# Fitting a minibinder to the ribonuclease P protein

The surface this binder covers on the bacterial ribonuclease P protein component spans a short helix, several strands and the loops beside them. It mixes greasy phenylalanine, methionine and valine side chains with charged ones, many of them lysines. The binder, 65 residues long, lays its first helix across this patch.

The target sequence: MIPQENRLKHMKDFEILFKEGRFFAGKFITAKVWKIEPEKYPRRKYNADDLKIGFVVSVKVSKSAVKRNRIKRQMREVVRLLLKDGKLKTGFHVSIMAKPGTVGVEYKEIERDIKMVLERAGVVGVD

The starting binder: QEEEYMSLEDRVMNYIAAAQEFPEFKEFMKKKGFEAPAEFSSDKEIIKVFNRFLRILKEFEEENQ

Backbone model:
Amino acid sequence: MIPQENRLKHMKDFEILFKEGRFFAGKFITAKVWKIEPEKYPRRKYNADDLKIGFVVSVKVSKSAVKRNRIKRQMREVVRLLLKDGKLKTGFHVSIMAKPGTVGVEYKEIERDIKMVLERAGVVGVD
Amino acid sequence: QEEEYMSLEDRVMNYIAAAQEFPEFKEFMKKKGFEAPAEFSSDKEIIKVFNRFLRILKEFEEENQ
């Protein structure tokens, strides 16, 4: 599982991310990426050096909870390995969201797409 | 690079799905009988569903102060 310090913990964090974040789209997933600006939300006490990621699969992707949970596990595993290998920069809140075309897609294709999207967003790399 | 945009439907659907990543709120939505459709026939229906979602979110926040 992703370490707790790398998880978006509160609904308000998603609200802010969806408002402030830049949108990036791949073939199978999309992302909202916010370079953290703590001064915009002083009561939230955000840290500019954090990296927090959320994973989202709506019913538009599949009505089956089993299939949605499988897609989420695949996306989490991609990011878990990137974190473990030190491949992600700090300073971001990120939401990774599956597109309907993700159903039935192999893990390796999801992995390639997430890496590409996060590279375009400036999240991949070393600090 | 210019900012890309999500469609209204995608914004609403992903927002609602993100909320369900929080187990206490997910259970609250079930108690209120809220279920987002997978498809919408118009923007008016999207807005109607999202407004109902926002009312439920407000109720949840008030009960958990």
């Amino acid at each position: 599982m992703i370490p707790q310090e790398n998880r978006l913990k509160h609904m308000k964090d998603f609200e802010i991310l969806f408002k402030e974040g830049r949108f990036f789209a791949g073939k199978f997933i999309t992302a909202k990426v916010w370079k953290i600006e703590p001064e915009k939300y002083p009561r939230r006490k955000y840290n500019a050096d954090d990296l927090k990621i959320g994973f989202v699969v709506s019913v538009k992707v599949s009505k089956s909870a089993v299939k949605r949970n499988r897609i989420k596990r695949q996306m989490r595993e991609v990011v878990r390995l990137l974190l473990k290998d030190g491949k992600l920069k700090t300073g971001f809140h990120v939401s990774i969201m599956a597109k309907p075309g993700t159903v039935g897609v192999e893990y390796k294709e999801i992995e390639r797409d997430i890496k590409m999207v996060l590279e375009r967003a400036g999240v991949v790399g070393v600090d | 690079q210019e900012e890309e945009y999500m469609s209204l439907e995608d914004r609403v659907m992903n927002y609602i799905a993100a909320a369900q990543e929080f187990p206490e709120f997910k259970e609250f939505m079930k108690k209120k009988g809220f279920e987002a459709p997978a498809e919408f026939s118009s923007d008016k229906e999207i807005i109607k569903v999202f407004n109902r979602f926002l009312r439920i979110l407000k109720e949840f926040e008030e009960e958990n102060q």

Every structure and binding effect here is a computed prediction, and nothing has been measured. Each trial makes one change to the best design so far, and only a predicted improvement is carried forward.

## The first helix and its flanks

The binder's A19, in the first helix, rests against the target's M11. Does A19W damage the interface? Yes, predicted binding suffers. The tryptophan still meets target M11 and also reaches E15, so the contacts alone don't explain the loss. Its broad, rigid ring may fit the space poorly.

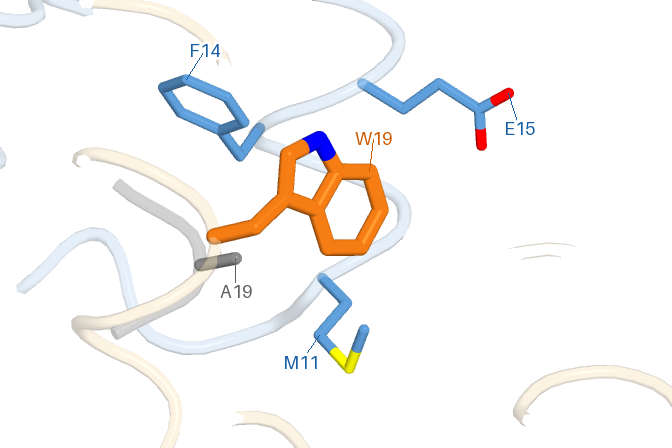
A19W beside target M11, F14 and E15, with the old side chain in gray, the new one in orange and the target's residues in blue. Here and below, any dashes link polar atoms that lie close in one sampled model; the discussion ignores those that don't recur across predictions.

In the loop before that helix, binder M6 leans on target F23. What is the expected affinity change for M6Y? None to speak of. The tyrosine keeps that contact and hydrogen-bonds to target T30, while binder E2 picks up target F23 and a salt bridge to K32. Extra contacts from a potentially flexible end of the chain may be worth little.

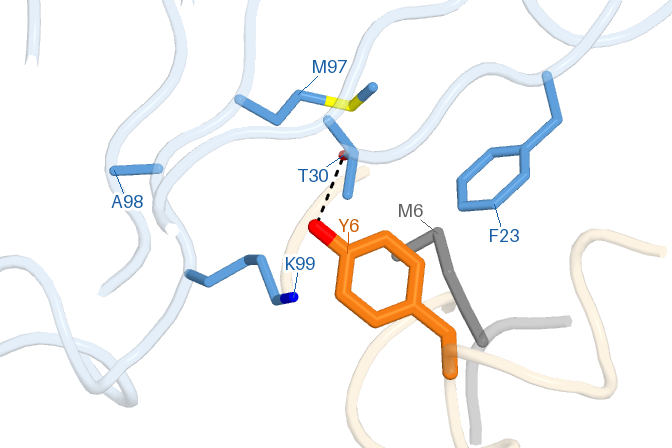
M6Y, with the old binder laid onto the new pose, near target F23, T30 and M97.

Binder E61, in the third helix, sits near another negative charge, target E15. Does binding get worse or better with E61Q? Most likely neither, by the prediction. The neutral glutamine only grazes target E15, and the flat result suggests that the repulsion costs little.

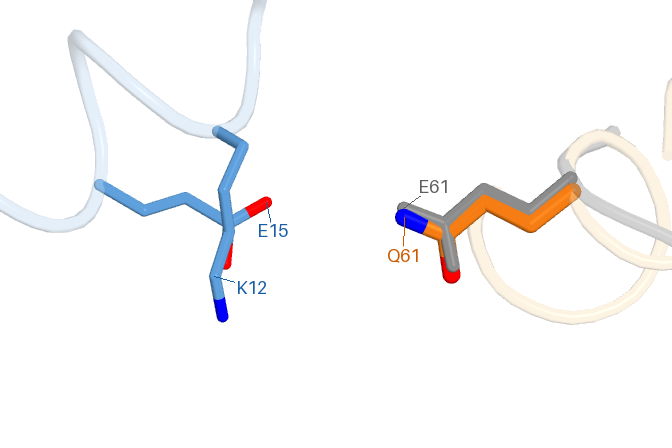
E61Q with target K12 and E15.

Just past the first helix, binder F22 lies against target K9, H10, M11 and F14. Does F22M strengthen or weaken the complex? It is predicted to do neither. Of those partners the methionine retains only M11, while binder M6 gains target M97. The ring's wider reach seems dispensable, though the new contact elsewhere could be compensating.

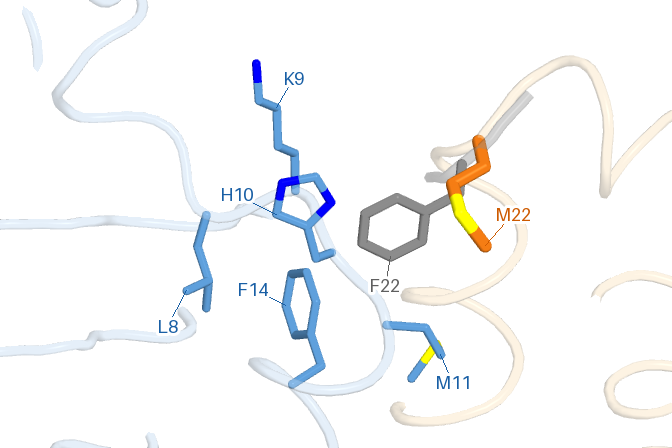
F22M with target K9, H10, M11 and F14.

## The middle of the first helix

Binder N14 nestles against target F18 and M97, both hydrophobic. Is N14L worth making? Probably not, since binding is predicted to fall. The leucine touches target M97 but loses F18, although binder Y15 gains target F14. Asparagine's flat, polar amide may suit this spot better than a branched hydrocarbon does.

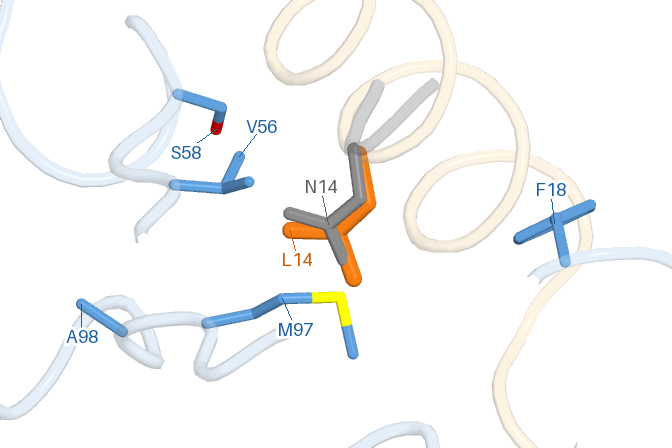
N14L among target F18, V56 and M97.

A turn along the helix, binder A17 sits against S58 in a target loop. Does A17N harm the interface? Yes, predicted binding suffers badly. The binder can no longer be placed reliably on the target, so there are no new contacts to read. The helix probably passes too close to that loop to fit an asparagine.

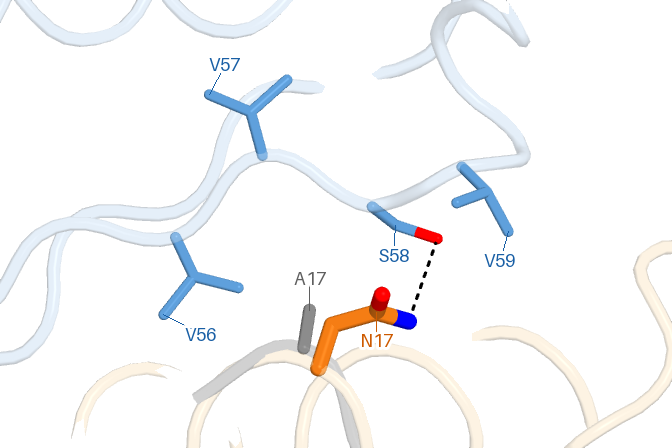
A17N with target V56, V57, S58 and V59.

Binder R11, earlier in the same helix, only brushes target F18. How is affinity expected to move with R11Y? It rises, and this becomes the best design so far. The tyrosine settles against target F18, and binder M6 gains contact with target M97. An aromatic ring is plausibly a better partner for this phenylalanine, and shedding a positive charge near a lysine-rich surface may also help.

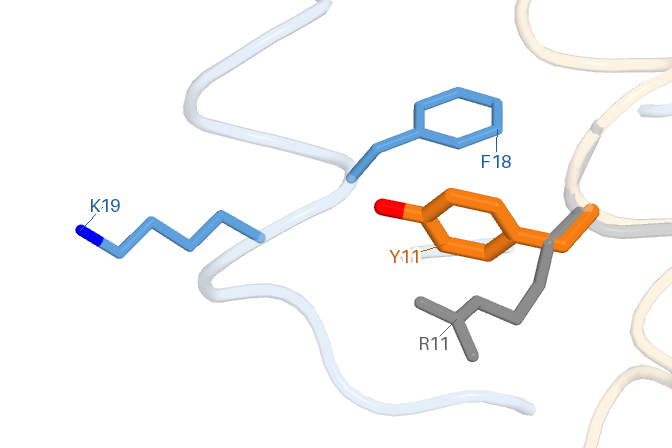
R11Y beside target F18 and K19.

With R11Y in place, binder N14 touches target F18, V56 and M97. Is binding better or worse with N14R? Far worse, according to the prediction, which yields no trustworthy bound arrangement. A long, charged side chain is probably hard to accommodate among these hydrophobic neighbors.

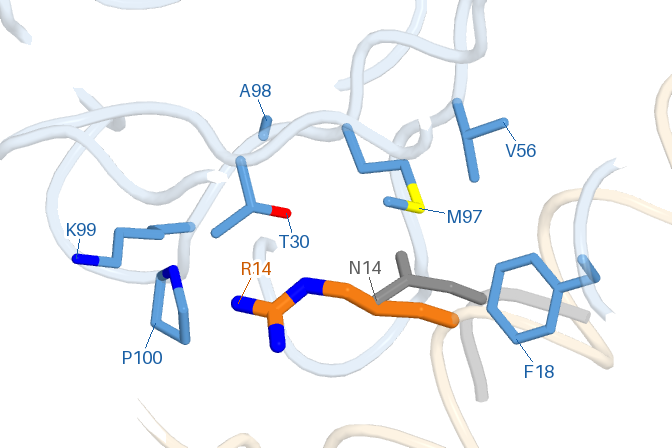
N14R with target F18, T30, V56 and M97.

## The rim and the central patch

Binder A38 sits in a loop, touching target V59 and K63. Does A38S tighten or loosen the complex? Neither, as modelled. Serine keeps the same partners, suggesting that a small hydroxyl is tolerated here but has nothing useful to do.

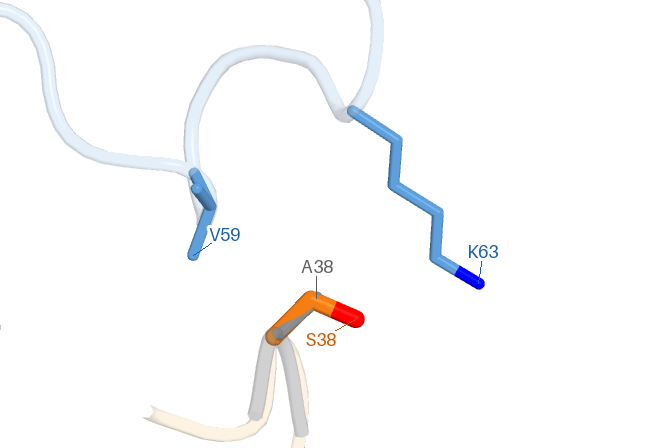
A38S beside target V59 and K63.

In the third helix, binder E61 now forms a salt bridge with target K12 while staying near E15. Is E61D worthwhile? Not for binding, where no change is expected. The shorter aspartate loses the bridge and remains near the like charge. Elsewhere, binder E4 gains a hydrogen bond to the backbone of target A25 and a salt bridge with R120, which might offset the loss.

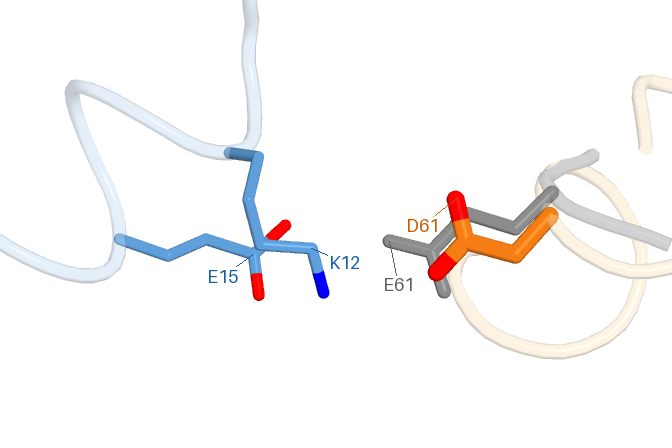
E61D with target K12 and E15.

Back in the center, binder N14 lies among target F18, V56 and M97. Does N14I hurt the interface? Yes, binding is predicted to suffer. Isoleucine keeps target F18 and M97 but loses V56. Binder Y15 trades target E15 for F14, and binder M6 and M13 let go of target M97 and K60, respectively. A side chain that branches so near the backbone may nudge the helix out of position.

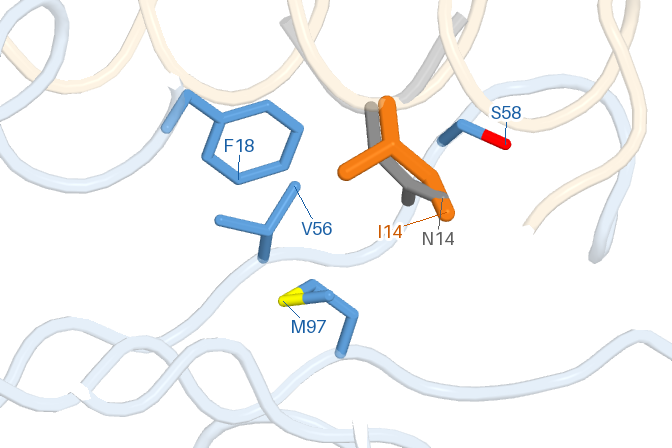
N14I among target F18, V56, S58 and M97.

Near the binder's N-terminus, E3 makes a salt bridge with target R22. What should E3D do to affinity? Nothing of note is predicted. The aspartate has no lasting contact with the target, so the bridge appears to contribute little, as is common for charge pairs exposed to water.

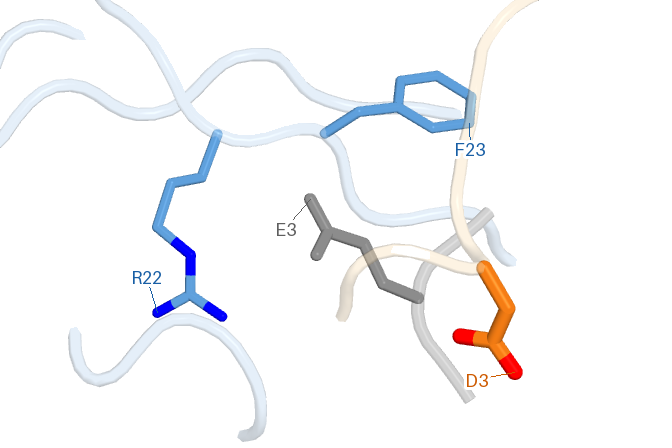
E3D near target R22 and F23.

Binder N14 still touches target F18, V56 and M97. Does N14L make binding worse or better when the binder carries Y11? Worse, the prediction says. This time leucine holds target F18 as well as M97, but misses V56. The binder also loses its E3 bridge to target R22, its M6 contact with M97 and its M13 contact with K60. Losing target F18 therefore cannot explain every setback here. More likely, leucine, isoleucine and arginine all fit less well than the compact asparagine.

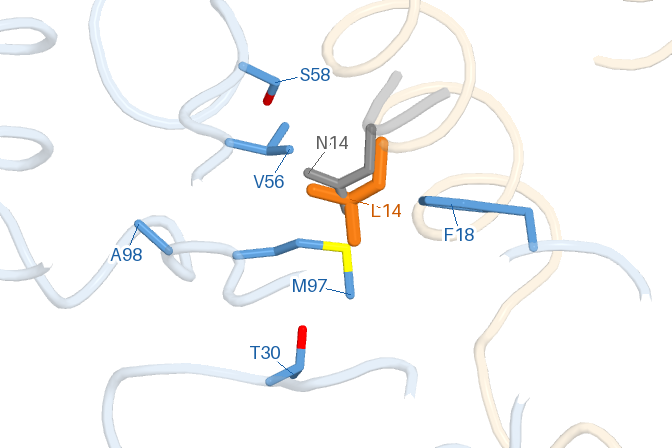
N14L with target F18, T30, V56 and M97.

Toward the end of the first helix, binder E21 forms salt bridges with target K72 and R76. Does E21Q strengthen or weaken the complex? It strengthens the modelled complex, and joins R11Y in the best design so far. Glutamine gives up the bridges for hydrogen bonds to target K72 and the backbone of F55. Binder F25 and F60 also come against target M11 as binder Y15 leaves it. Unlike a charged glutamate, an amide can donate a hydrogen bond as well as accept one, which may let it engage the target's strand and seat the binder better.

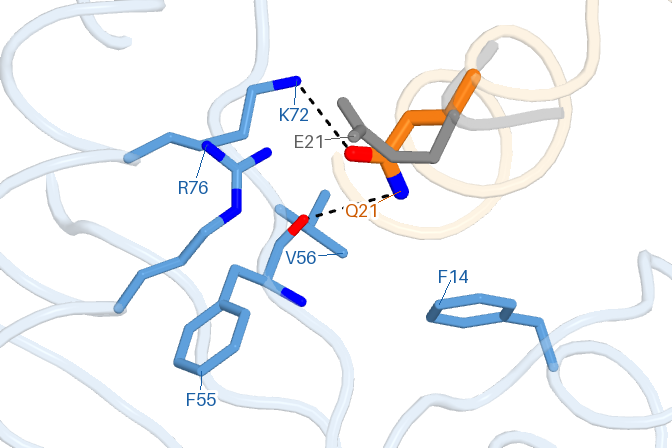
E21Q with target F55, K72 and R76.

## The target's short helix and the outer contacts

Binder Y15, in the first helix, lies across target E15 and F18. Is Y15F worth it? Not for binding, which is expected to stay level. Phenylalanine keeps the same neighbors, so the hydroxyl seems unnecessary.

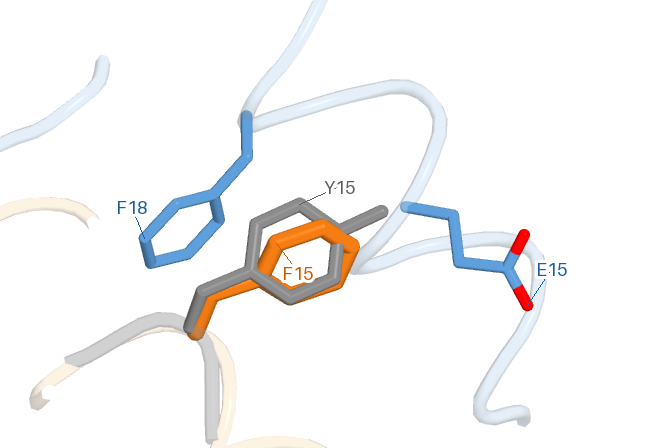
Y15F beside target E15 and F18.

Out in its loop, binder A38 still meets target V59 and K63. Does A38S damage the interface with E21Q present? No, predicted binding holds. The serine stays with target V59 and slips away from K63, a contact that apparently matters little.

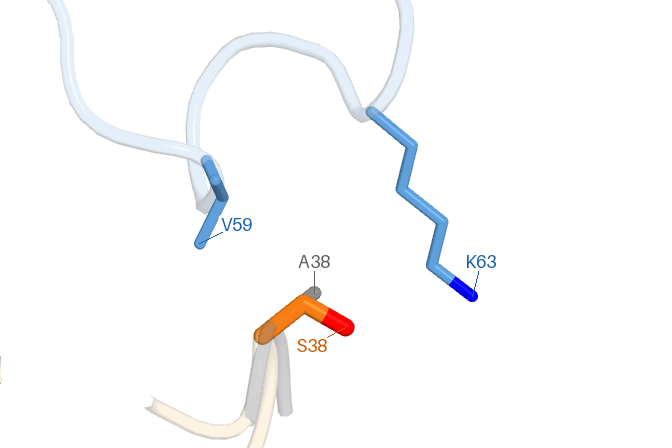
A38S with target V59 and K63.

Binder A19 offers just a methyl group to target M11. What affinity change is expected from A19L? An increase, and the change is carried forward. Leucine touches target M11 and extends to E15. Tryptophan reaches those same residues, so the difference probably lies in fit, with the smaller, more adaptable leucine filling the space without crowding it. The comparison is imperfect, because the tryptophan trial lacks R11Y and E21Q.

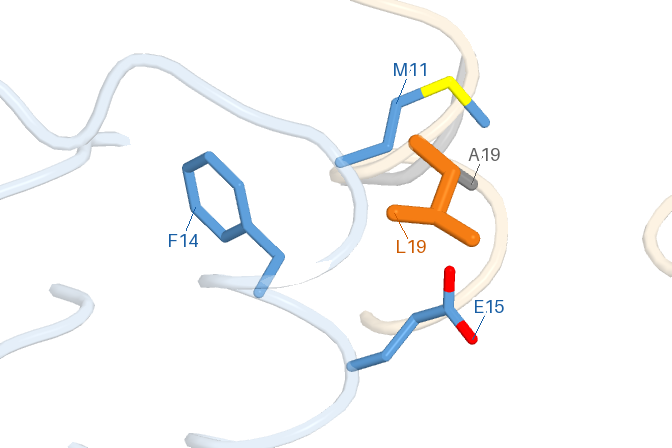
A19L beside target M11, F14 and E15.

In the binder's opening loop, E4 touches target F23, hydrogen-bonds to the backbone of A25 and pairs with R120. Does binding get worse or better with E4K? Most likely neither, going by the prediction. Lysine loses the polar interactions and merely skims target F23. That even a charge reversal is tolerated suggests this loop bears little of the load.

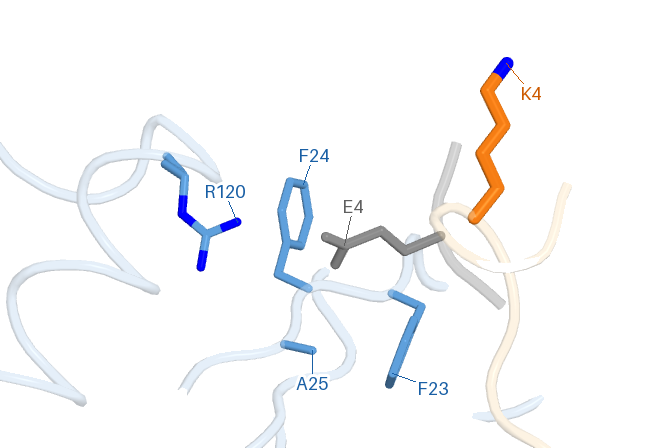
E4K with target F23, A25 and R120.

From the third helix, binder F60 reaches target M11. Does F60W make the complex stronger or weaker? Neither is predicted. Tryptophan keeps the same contact, and its larger ring seems to find nothing more to grip.

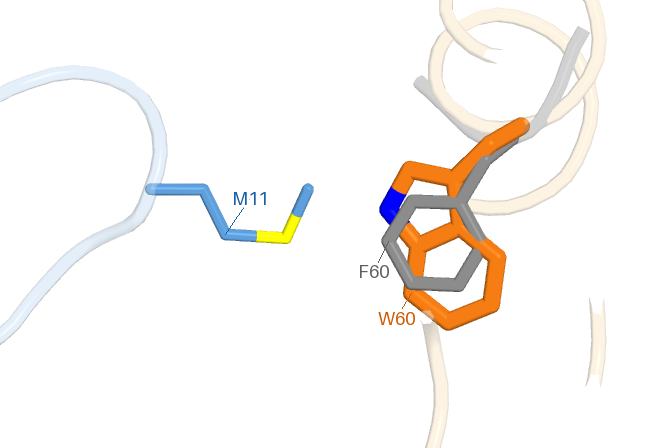
F60W beside target M11.

## The whole interface

The best design overall carries R11Y, A19L and E21Q. It is predicted to bind far better than the start, and its interface is modelled with confidence.

Its sequence: QEEEYMSLEDYVMNYIAALQQFPEFKEFMKKKGFEAPAEFSSDKEIIKVFNRFLRILKEFEEENQ

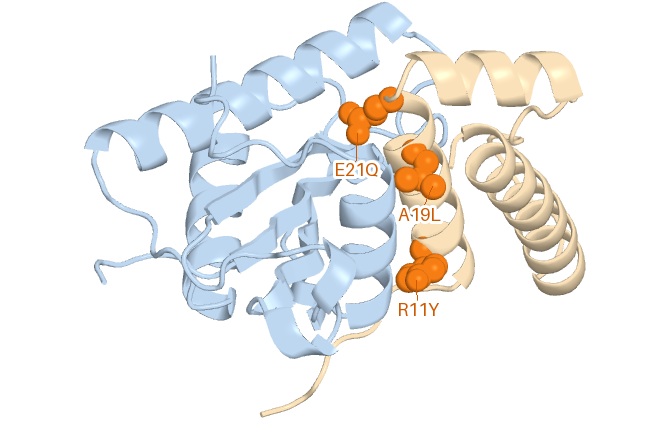
The final complex, with the target in pale blue, the binder in pale orange and the side chains that differ from the start as orange spheres.

The predictions favor a binder whose first helix carries the interface. They prefer an aromatic tyrosine at binder position 11 against target F18, and a medium-sized hydrophobic leucine at 19 against target M11 and E15. At binder position 21 they favor a neutral amide that hydrogen-bonds to target K72 and the F55 backbone, even at the price of salt bridges.

They also favor keeping the binder's compact N14 near target F18 and M97, and its tiny A17 against target S58. The changes to avoid are arginine at 14 and asparagine at 17 above all, followed by leucine or isoleucine at 14 and tryptophan at 19. Binder positions 3, 4, 6, 15, 22, 38, 60 and 61 tolerate the changes tried without predicted benefit. In these models, the target rewards a close fit along the first helix more than extra contacts around the rim.